Q: The target is a TNase-like domain-containing protein from Methanobacteriaceae.

Target sequence: MSTNLNLEISNNSSHYDANGLCYHVVDGDTIDIDTVGRIRLVGINTPEKNQPGYQQAKNFVKKACLGKEVYLDIDNAKHYDKYGRVLAVVYVNGVNINKALLKGGYADIMYIRPSEFNPYSWTT

Starting nanobody, numbered sequentially along the chain: EVQLLESGGGLVQPGGSLRLSCAASGFTFRRYQMSWVRQAPGKGPEWVSGILGNGLISYYADSVKGRFTISRDNSKNTLYLQMNSLRAEDTAVYYCARENHDDDPDKDAFAYRGQGTLVTVSS

Here is the predicted structure of the unmutated complex.
């Protein structure tokens, strides 16, 4: 039994700011969470509605998040974007979805300061 | 139709307190973060405070931290702002705002707001 992995996951998961059911996926970088609100996945950018890759990124997030309990690490350096959406890293079953989108080729880096998250650290 | 009706504004002396209320209807209240935004005469809008849909996490502008408390009662579809230790610079029209869920990228983050309630802090 891997107690080191469990301890690492447990320690990290105790610092999530919020959680709830993902009931709607707007696009590859925006989701709606019951009893929380609309979440913008910080540090990344997925294709817009009329651009190639839009549906692929959206489908990835649907498969990963829709109908599931998601956990949020809200950006403590800047809580909201200019549209009033909560800026966060999204976790499902301990998996960083922002990172998964970059690693899967569905998103580009969009590093807007201030932010406590450095998305370049997700590409290594 | 989304409706937000602010109340509780008035004239108060410096150091005084007021409690603002906002009655919400036309949407599933618990699914939206809510905010208070204020606009002083001759100035642009200023975000004051926000609260997640479940009411468990709240955020404040530095200018009001420690003096204002945002809260919500999801069973009554009502948002509140308790304002203590009021100062002259708190004088403004206060708006209850629902987060924008429209897919239109040009929509203002505070497009869904009420008519406001006037708070005047003066001796």
């Amino acid at each position: 039994m891997s107690t080191n992995l469990n301890l690492e996951i447990s320690n990290n998961s105790s610092h999530y700011d919020a959680n709830g059911l993902c009931y709607h996926v707007v696009d590859g970088d925006t989701i709606d969470i019951d009893t929380v609100g609309r979440i913008r996945l910080v540090g990344i950018n997925t294709p817009e509605k009329n651009q190639p890759g839009y549906q692929q990124a959206k489908n990835f997030v649907k498969k990963a998040c829709l109908g599931k309990e998601v956990y949020l690490d809200i950006d403590n350096a800047k809580h909201y974007d200019k549209y009033g959406r909560v800026l966060a890293v999204v976790y499902v079953n301990g998996v960083n979805i922002n990172k998964a989108l970059l690693k899967g080729g569905y998103a580009d880096i969009m590093y807007i300061r201030p932010s406590e998250f450095n998305p370049y650290s997700w590409t290594t | 139709e989304v409706q937000l009706l602010e109340s509780g504004g008035g004239l108060v002396q410096p150091g005084g307190s007021l409690r603002l209320s906002c009655a919400a209807s036309g949407f599933t209240f618990r699914r939206y973060q809510m905010s208070w935004v204020r606009q002083a005469p001759g100035k642009g809008p200023e975000w004051v405070s926000g609260i997640l849909g479940n009411g468990l996490i709240s955020y404040y502008a530095d200018s009001v931290k420690g003096r204002f408390t945002i809260s919500r009662d999801n069973s009554k579809n009502t948002l509140y702002l308790q304002m203590n230790s009021l100062r002259a610079e708190d004088t403004a029209v206060y708006y209850c705002a629902r987060e924008n869920h429209d897919d239109d990228p040009d929509k203002d983050a505070f497009a869904y707001r009420g008519q406001g309630t006037l708070v005047t802090v003066s001796s």

A: All structures and outcomes here are computed predictions, not measurements.

Q: Is the pair of binder mutations Q33L and L52F deleterious to binding?

A: Yes, severely, by prediction. In the starting design, our first reference, Q33 in CDR1 hydrogen-bonds to target Y80 and the G84 backbone, while L52 in CDR2 rests against target V36. The variant cannot be placed reliably. Leucine cannot form those side-chain bonds and phenylalanine may be too bulky, but their effects cannot be separated.

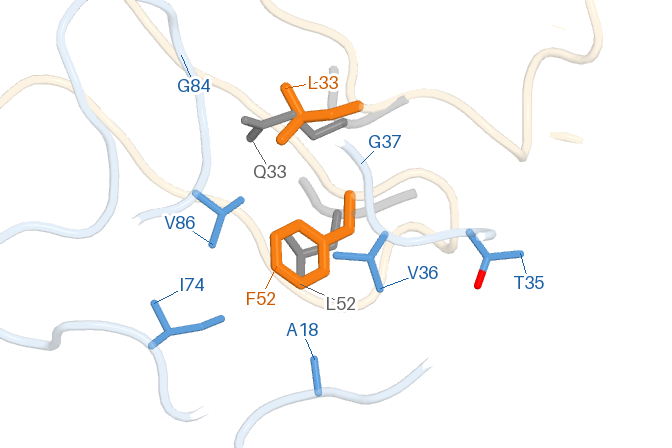
Q33L and L52F near target V36 and G84, with old side chains gray, new ones orange and target residues blue. Dashes in these pictures mark polar contacts in a single prediction; a bond that most other predictions lack is treated as absent in the text.

Q: How does D102Y alter the way the binder recognises the target?

A: Predicted recognition worsens greatly. Either side chain at this CDR3 position only grazes target R38, though binder R30 loses its backbone hydrogen bond to target T35. Removing a negative charge near arginine may matter, but the local contacts explain little.

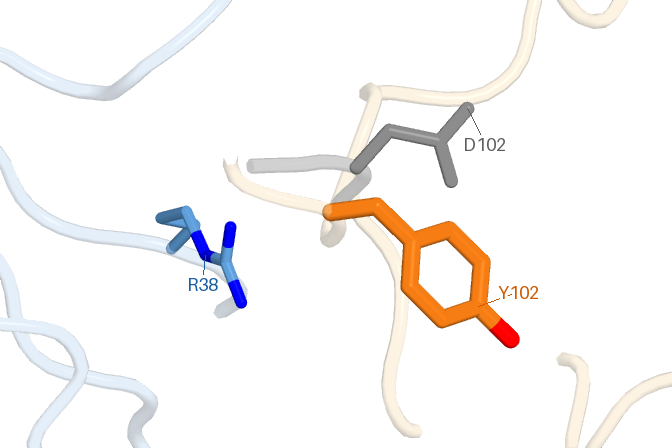
D102Y beside target R38.

Q: Is the binder improved by Y59L?

A: It appears not; modelled binding worsens sharply. Y59 in CDR2 lies against target H79 and Y80, and with leucine no dependable complex emerges. Those rings may need a broad aromatic partner.

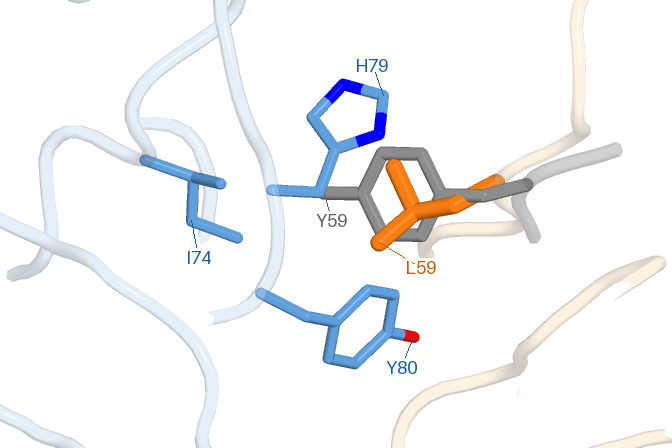
Y59L with target I74, H79 and Y80.

Q: Is the H101E variant a weaker or stronger partner?

A: Much weaker, the prediction suggests. H101 in CDR3 leans on target R38 and hydrogen-bonds to it through its own backbone. Glutamate might seem suited to arginine, but the variant's placement is uncertain; repulsion from nearby target D32 is one possible cause.

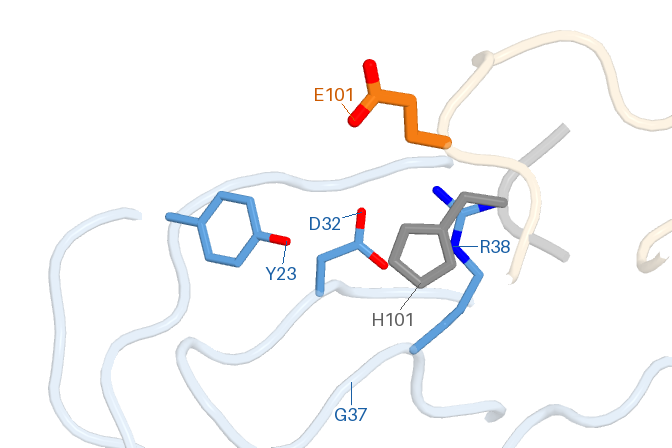
H101E among target Y23, D32 and R38.

Q: Does D103S harm binding?

A: Yes, it is predicted to be deleterious. D103 in CDR3 brushes target V26 and R38, whereas serine keeps no lasting contact. The acid probably supplies a useful attraction to that arginine.

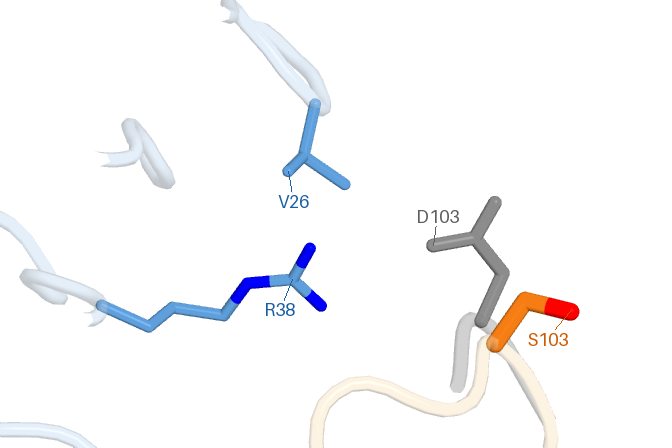
D103S with target V26 and R38.

Q: What does R31M do to recognition?

A: Computed recognition becomes far poorer. R31 in CDR1 lies against target Y23 and forms a salt bridge with target D34. Methionine is also long but lacks the charge, which may be why the variant finds no convincing binding position.

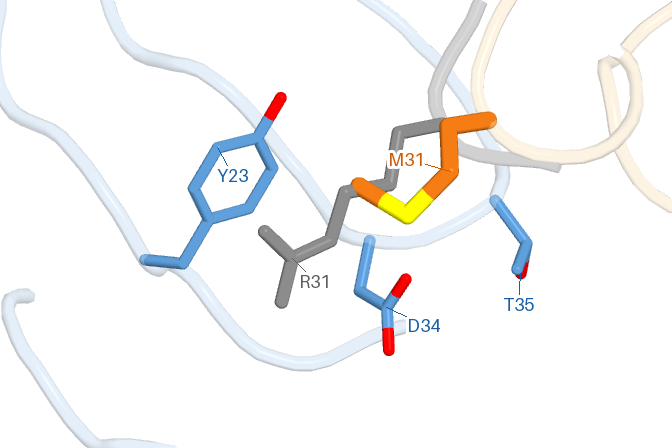
R31M near target Y23, D34 and T35.

Q: Does G53S make a better binder?

A: Apparently not; predicted binding falls steeply. G53 in CDR2 hydrogen-bonds to target V36, backbone to backbone. The variant's arrangement is unresolved, but chains this close may leave no room even for serine.

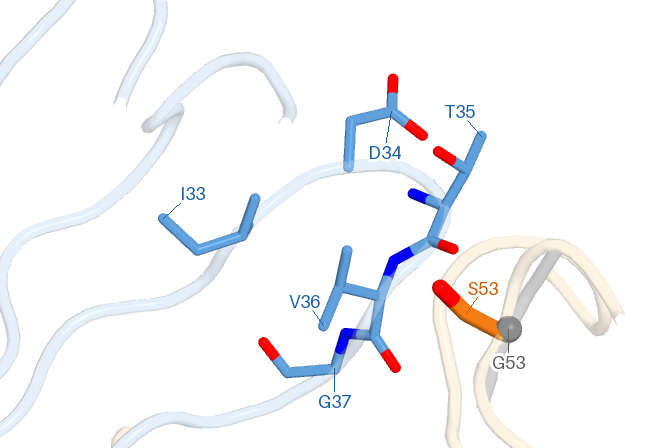
G53S laid onto the reference pose, beside target T35, V36 and G37.

Q: Is the D106G variant a weaker or stronger partner?

A: Stronger, by prediction, and it becomes the reference. D106 in CDR3 has no persistent target contact, while glycine lightly meets target Y83. So faint a contact explains little; the loop may instead benefit from added freedom or a lost charge.

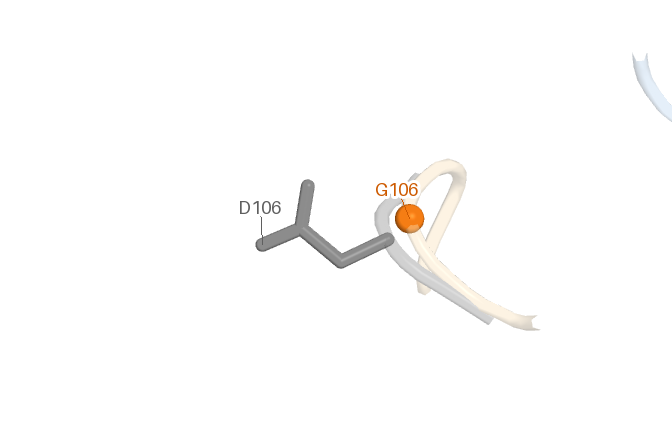
D106G, with no target residue close enough to be drawn.

Q: Are E99D and D102W together deleterious?

A: Yes, the predicted penalty is large. E99 in CDR3 sits against target G37 and R38 and hydrogen-bonds to the R38 backbone, while binder D102 only skims that arginine. No trustworthy complex results. Aspartate may fall short, or tryptophan may crowd the loop; neither can be blamed alone.

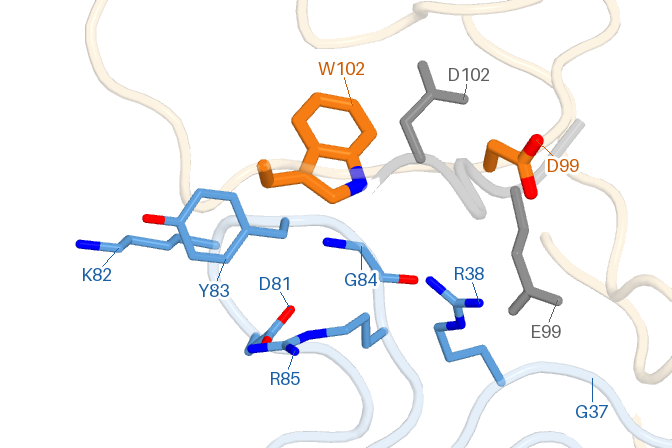
E99D and D102W laid onto the reference pose, near target G37, R38 and Y83.

Q: How does H101Q change recognition?

A: Modelled recognition worsens. Glutamine preserves histidine's packing and backbone hydrogen bond with target R38, and adds a hydrogen bond to target Y23. The contacts alone do not explain the decline, though the flat histidine ring may simply fit better.

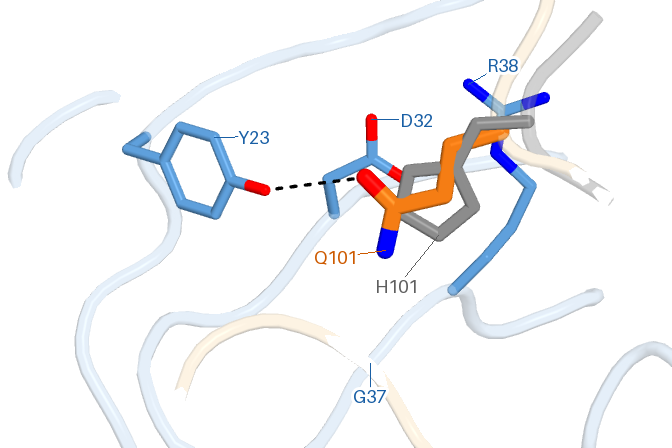
H101Q with target Y23, D32 and R38.

Q: Is the binder improved by P105D?

A: It appears not; expected binding is much worse. P105 in CDR3 just reaches target Y83, and aspartate loses that touch. The size of the effect suggests that proline also shapes the loop, or that another acid is unwelcome in this acidic stretch.

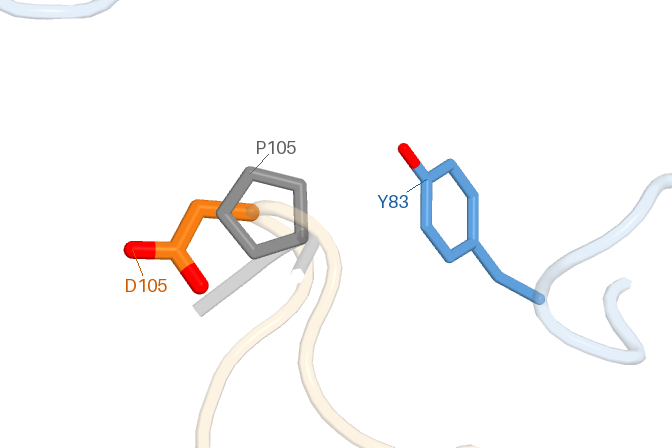
P105D beside target Y83.

Q: Does G53F give a weaker or stronger partner?

A: Far weaker, as computed. The backbone pairing with target V36 gives way to an uncertain placement. As with serine, the likely trouble is having any side chain here.

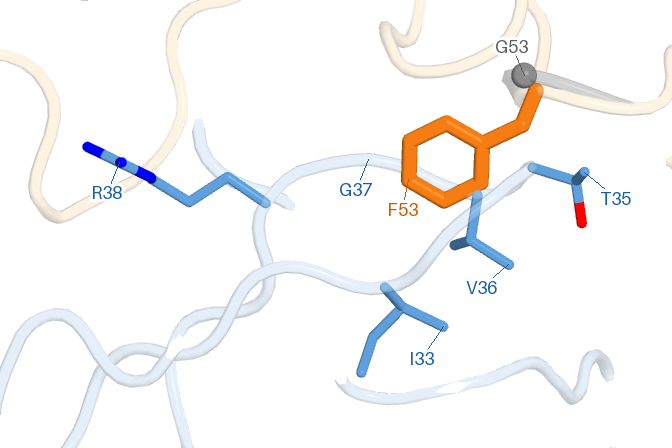
G53F laid onto the reference pose, near target I33, V36 and R38.

Q: Is Y32M combined with G53L deleterious?

A: Yes, predicted binding suffers heavily. Y32 in CDR1 makes only glancing contact with target V36 and G37, beside the backbone bond from binder G53. The variant has no well-defined complex. The other mutations at 53 make leucine a suspect, but Y32M is not assessed alone.

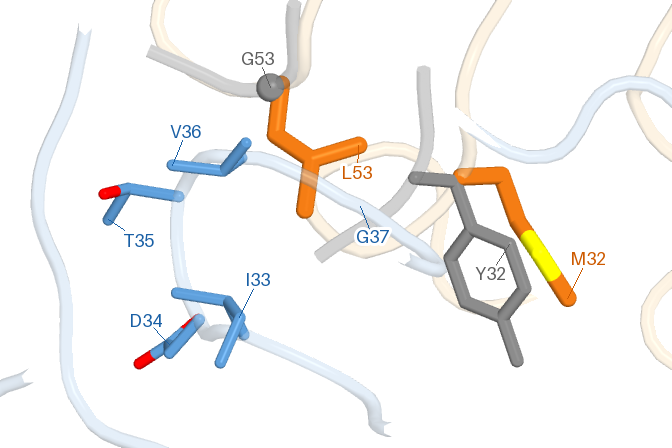
Y32M and G53L with target T35, V36 and G37.

Q: How do E99S and H101W alter recognition?

A: It deteriorates greatly in the prediction. Both original CDR3 residues touch and hydrogen-bond to target R38, and the variant cannot be positioned with confidence. Serine may be too short, tryptophan too large, or both.

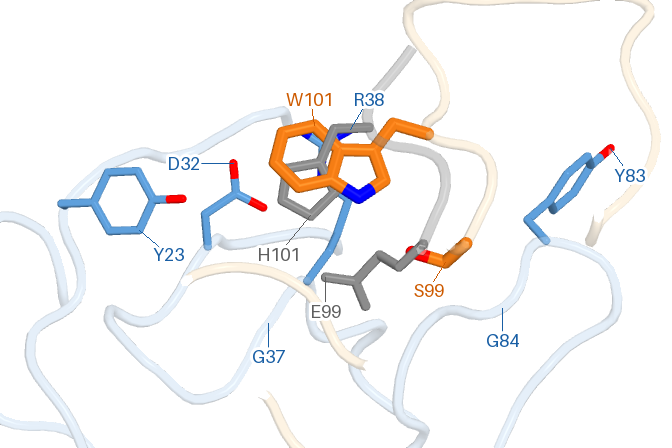
E99S and H101W among target Y23, R38 and G84.

Q: Is the binder improved by E99Q?

A: It appears so; predicted binding improves, and this variant, still carrying D106G, becomes the reference. Glutamine keeps glutamate's contacts with target G37 and R38, including the hydrogen bond to the R38 backbone, and also bonds to the target's G84 backbone. Binder G53 gains a backbone bond with target T35. An amide has the same reach as the acid but can donate hydrogen bonds as well as accept them, which probably suits these backbone groups.

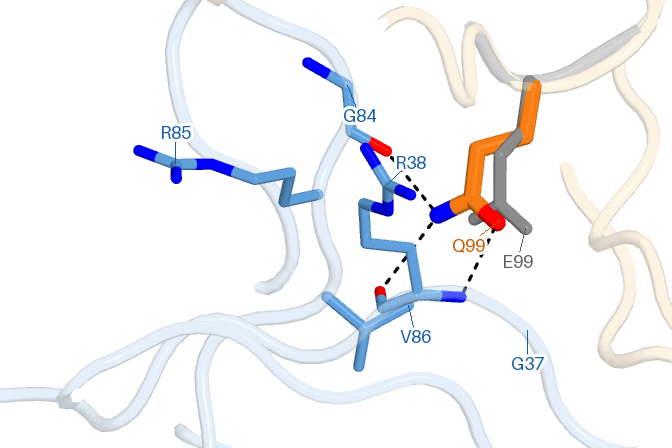
E99Q with target G37, R38 and G84.

Q: Is the A109I variant a weaker or stronger partner?

A: Much weaker, by prediction. A109 in CDR3 nestles against target Y83; isoleucine does too, and reaches target G84. Wider contact does not account for the loss, but the branched side chain may strain the local fit.

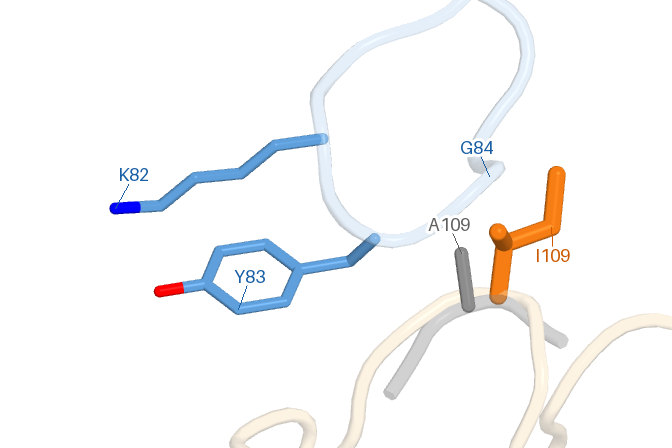
A109I near target K82, Y83 and G84.

Q: Are G106D and A109P together deleterious?

A: No, they are predicted to be advantageous, and both are kept. Restoring aspartate at 106 gives up glycine's light touch on target Y83, while proline at 109 rests on that ring as alanine does. Binder D102 loses a backbone hydrogen bond to target R38, so the contacts do not explain the gain. Proline may steady CDR3, but neither mutation is isolated in this background.

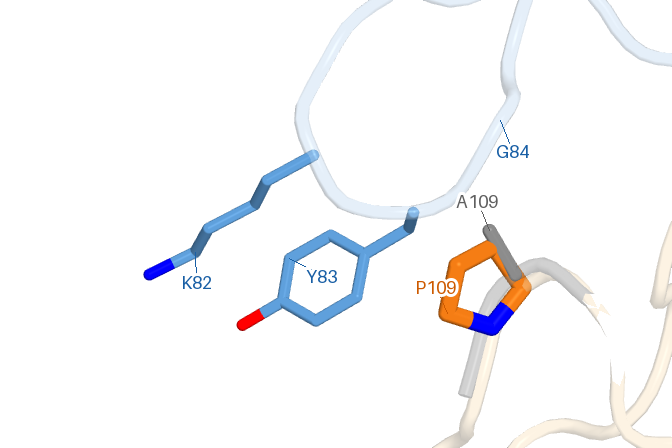
A109P beside target K82, Y83 and G84.

Q: Which variant ranks best overall?

A: That last one, which differs from the start by E99Q and A109P. Its predicted binding is far better than the starting design's, and its interface is modelled with confidence.

Final sequence: EVQLLESGGGLVQPGGSLRLSCAASGFTFRRYQMSWVRQAPGKGPEWVSGILGNGLISYYADSVKGRFTISRDNSKNTLYLQMNSLRAEDTAVYYCARQNHDDDPDKDPFAYRGQGTLVTVSS

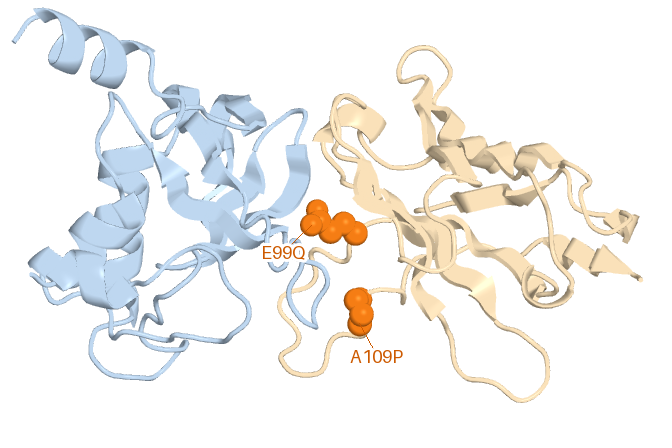
The whole final complex, with the target pale blue, the binder pale orange and side chains that differ from the start as orange spheres.

Q: What does this target want from a binder?

A: The predictions favor arginines at binder positions 30 and 31, forming salt bridges with target D34, and close backbone pairing of G53 and N54 along the target's T35–V36 stretch. Hydrophobic L52 and I57 meet target V36 and D17, respectively. Around target Y80, the best variant keeps hydrogen-bonding Q33 and aromatic W47 and Y59.

In CDR3, they favor glutamine at 99 to link the target's R38 and G84 backbones, with histidine at 101 and aspartates at 102 and 103 near target R38, where D103 forms a salt bridge in the final model. Near target Y83 they favor proline at 105 and, at least alongside D106, at 109.

They disfavor adding a side chain at 53, removing the charge at 31, 102 or 103, replacing the rings at 59, 101 or 105, and placing branched isoleucine at 109, even though it touches more of the target.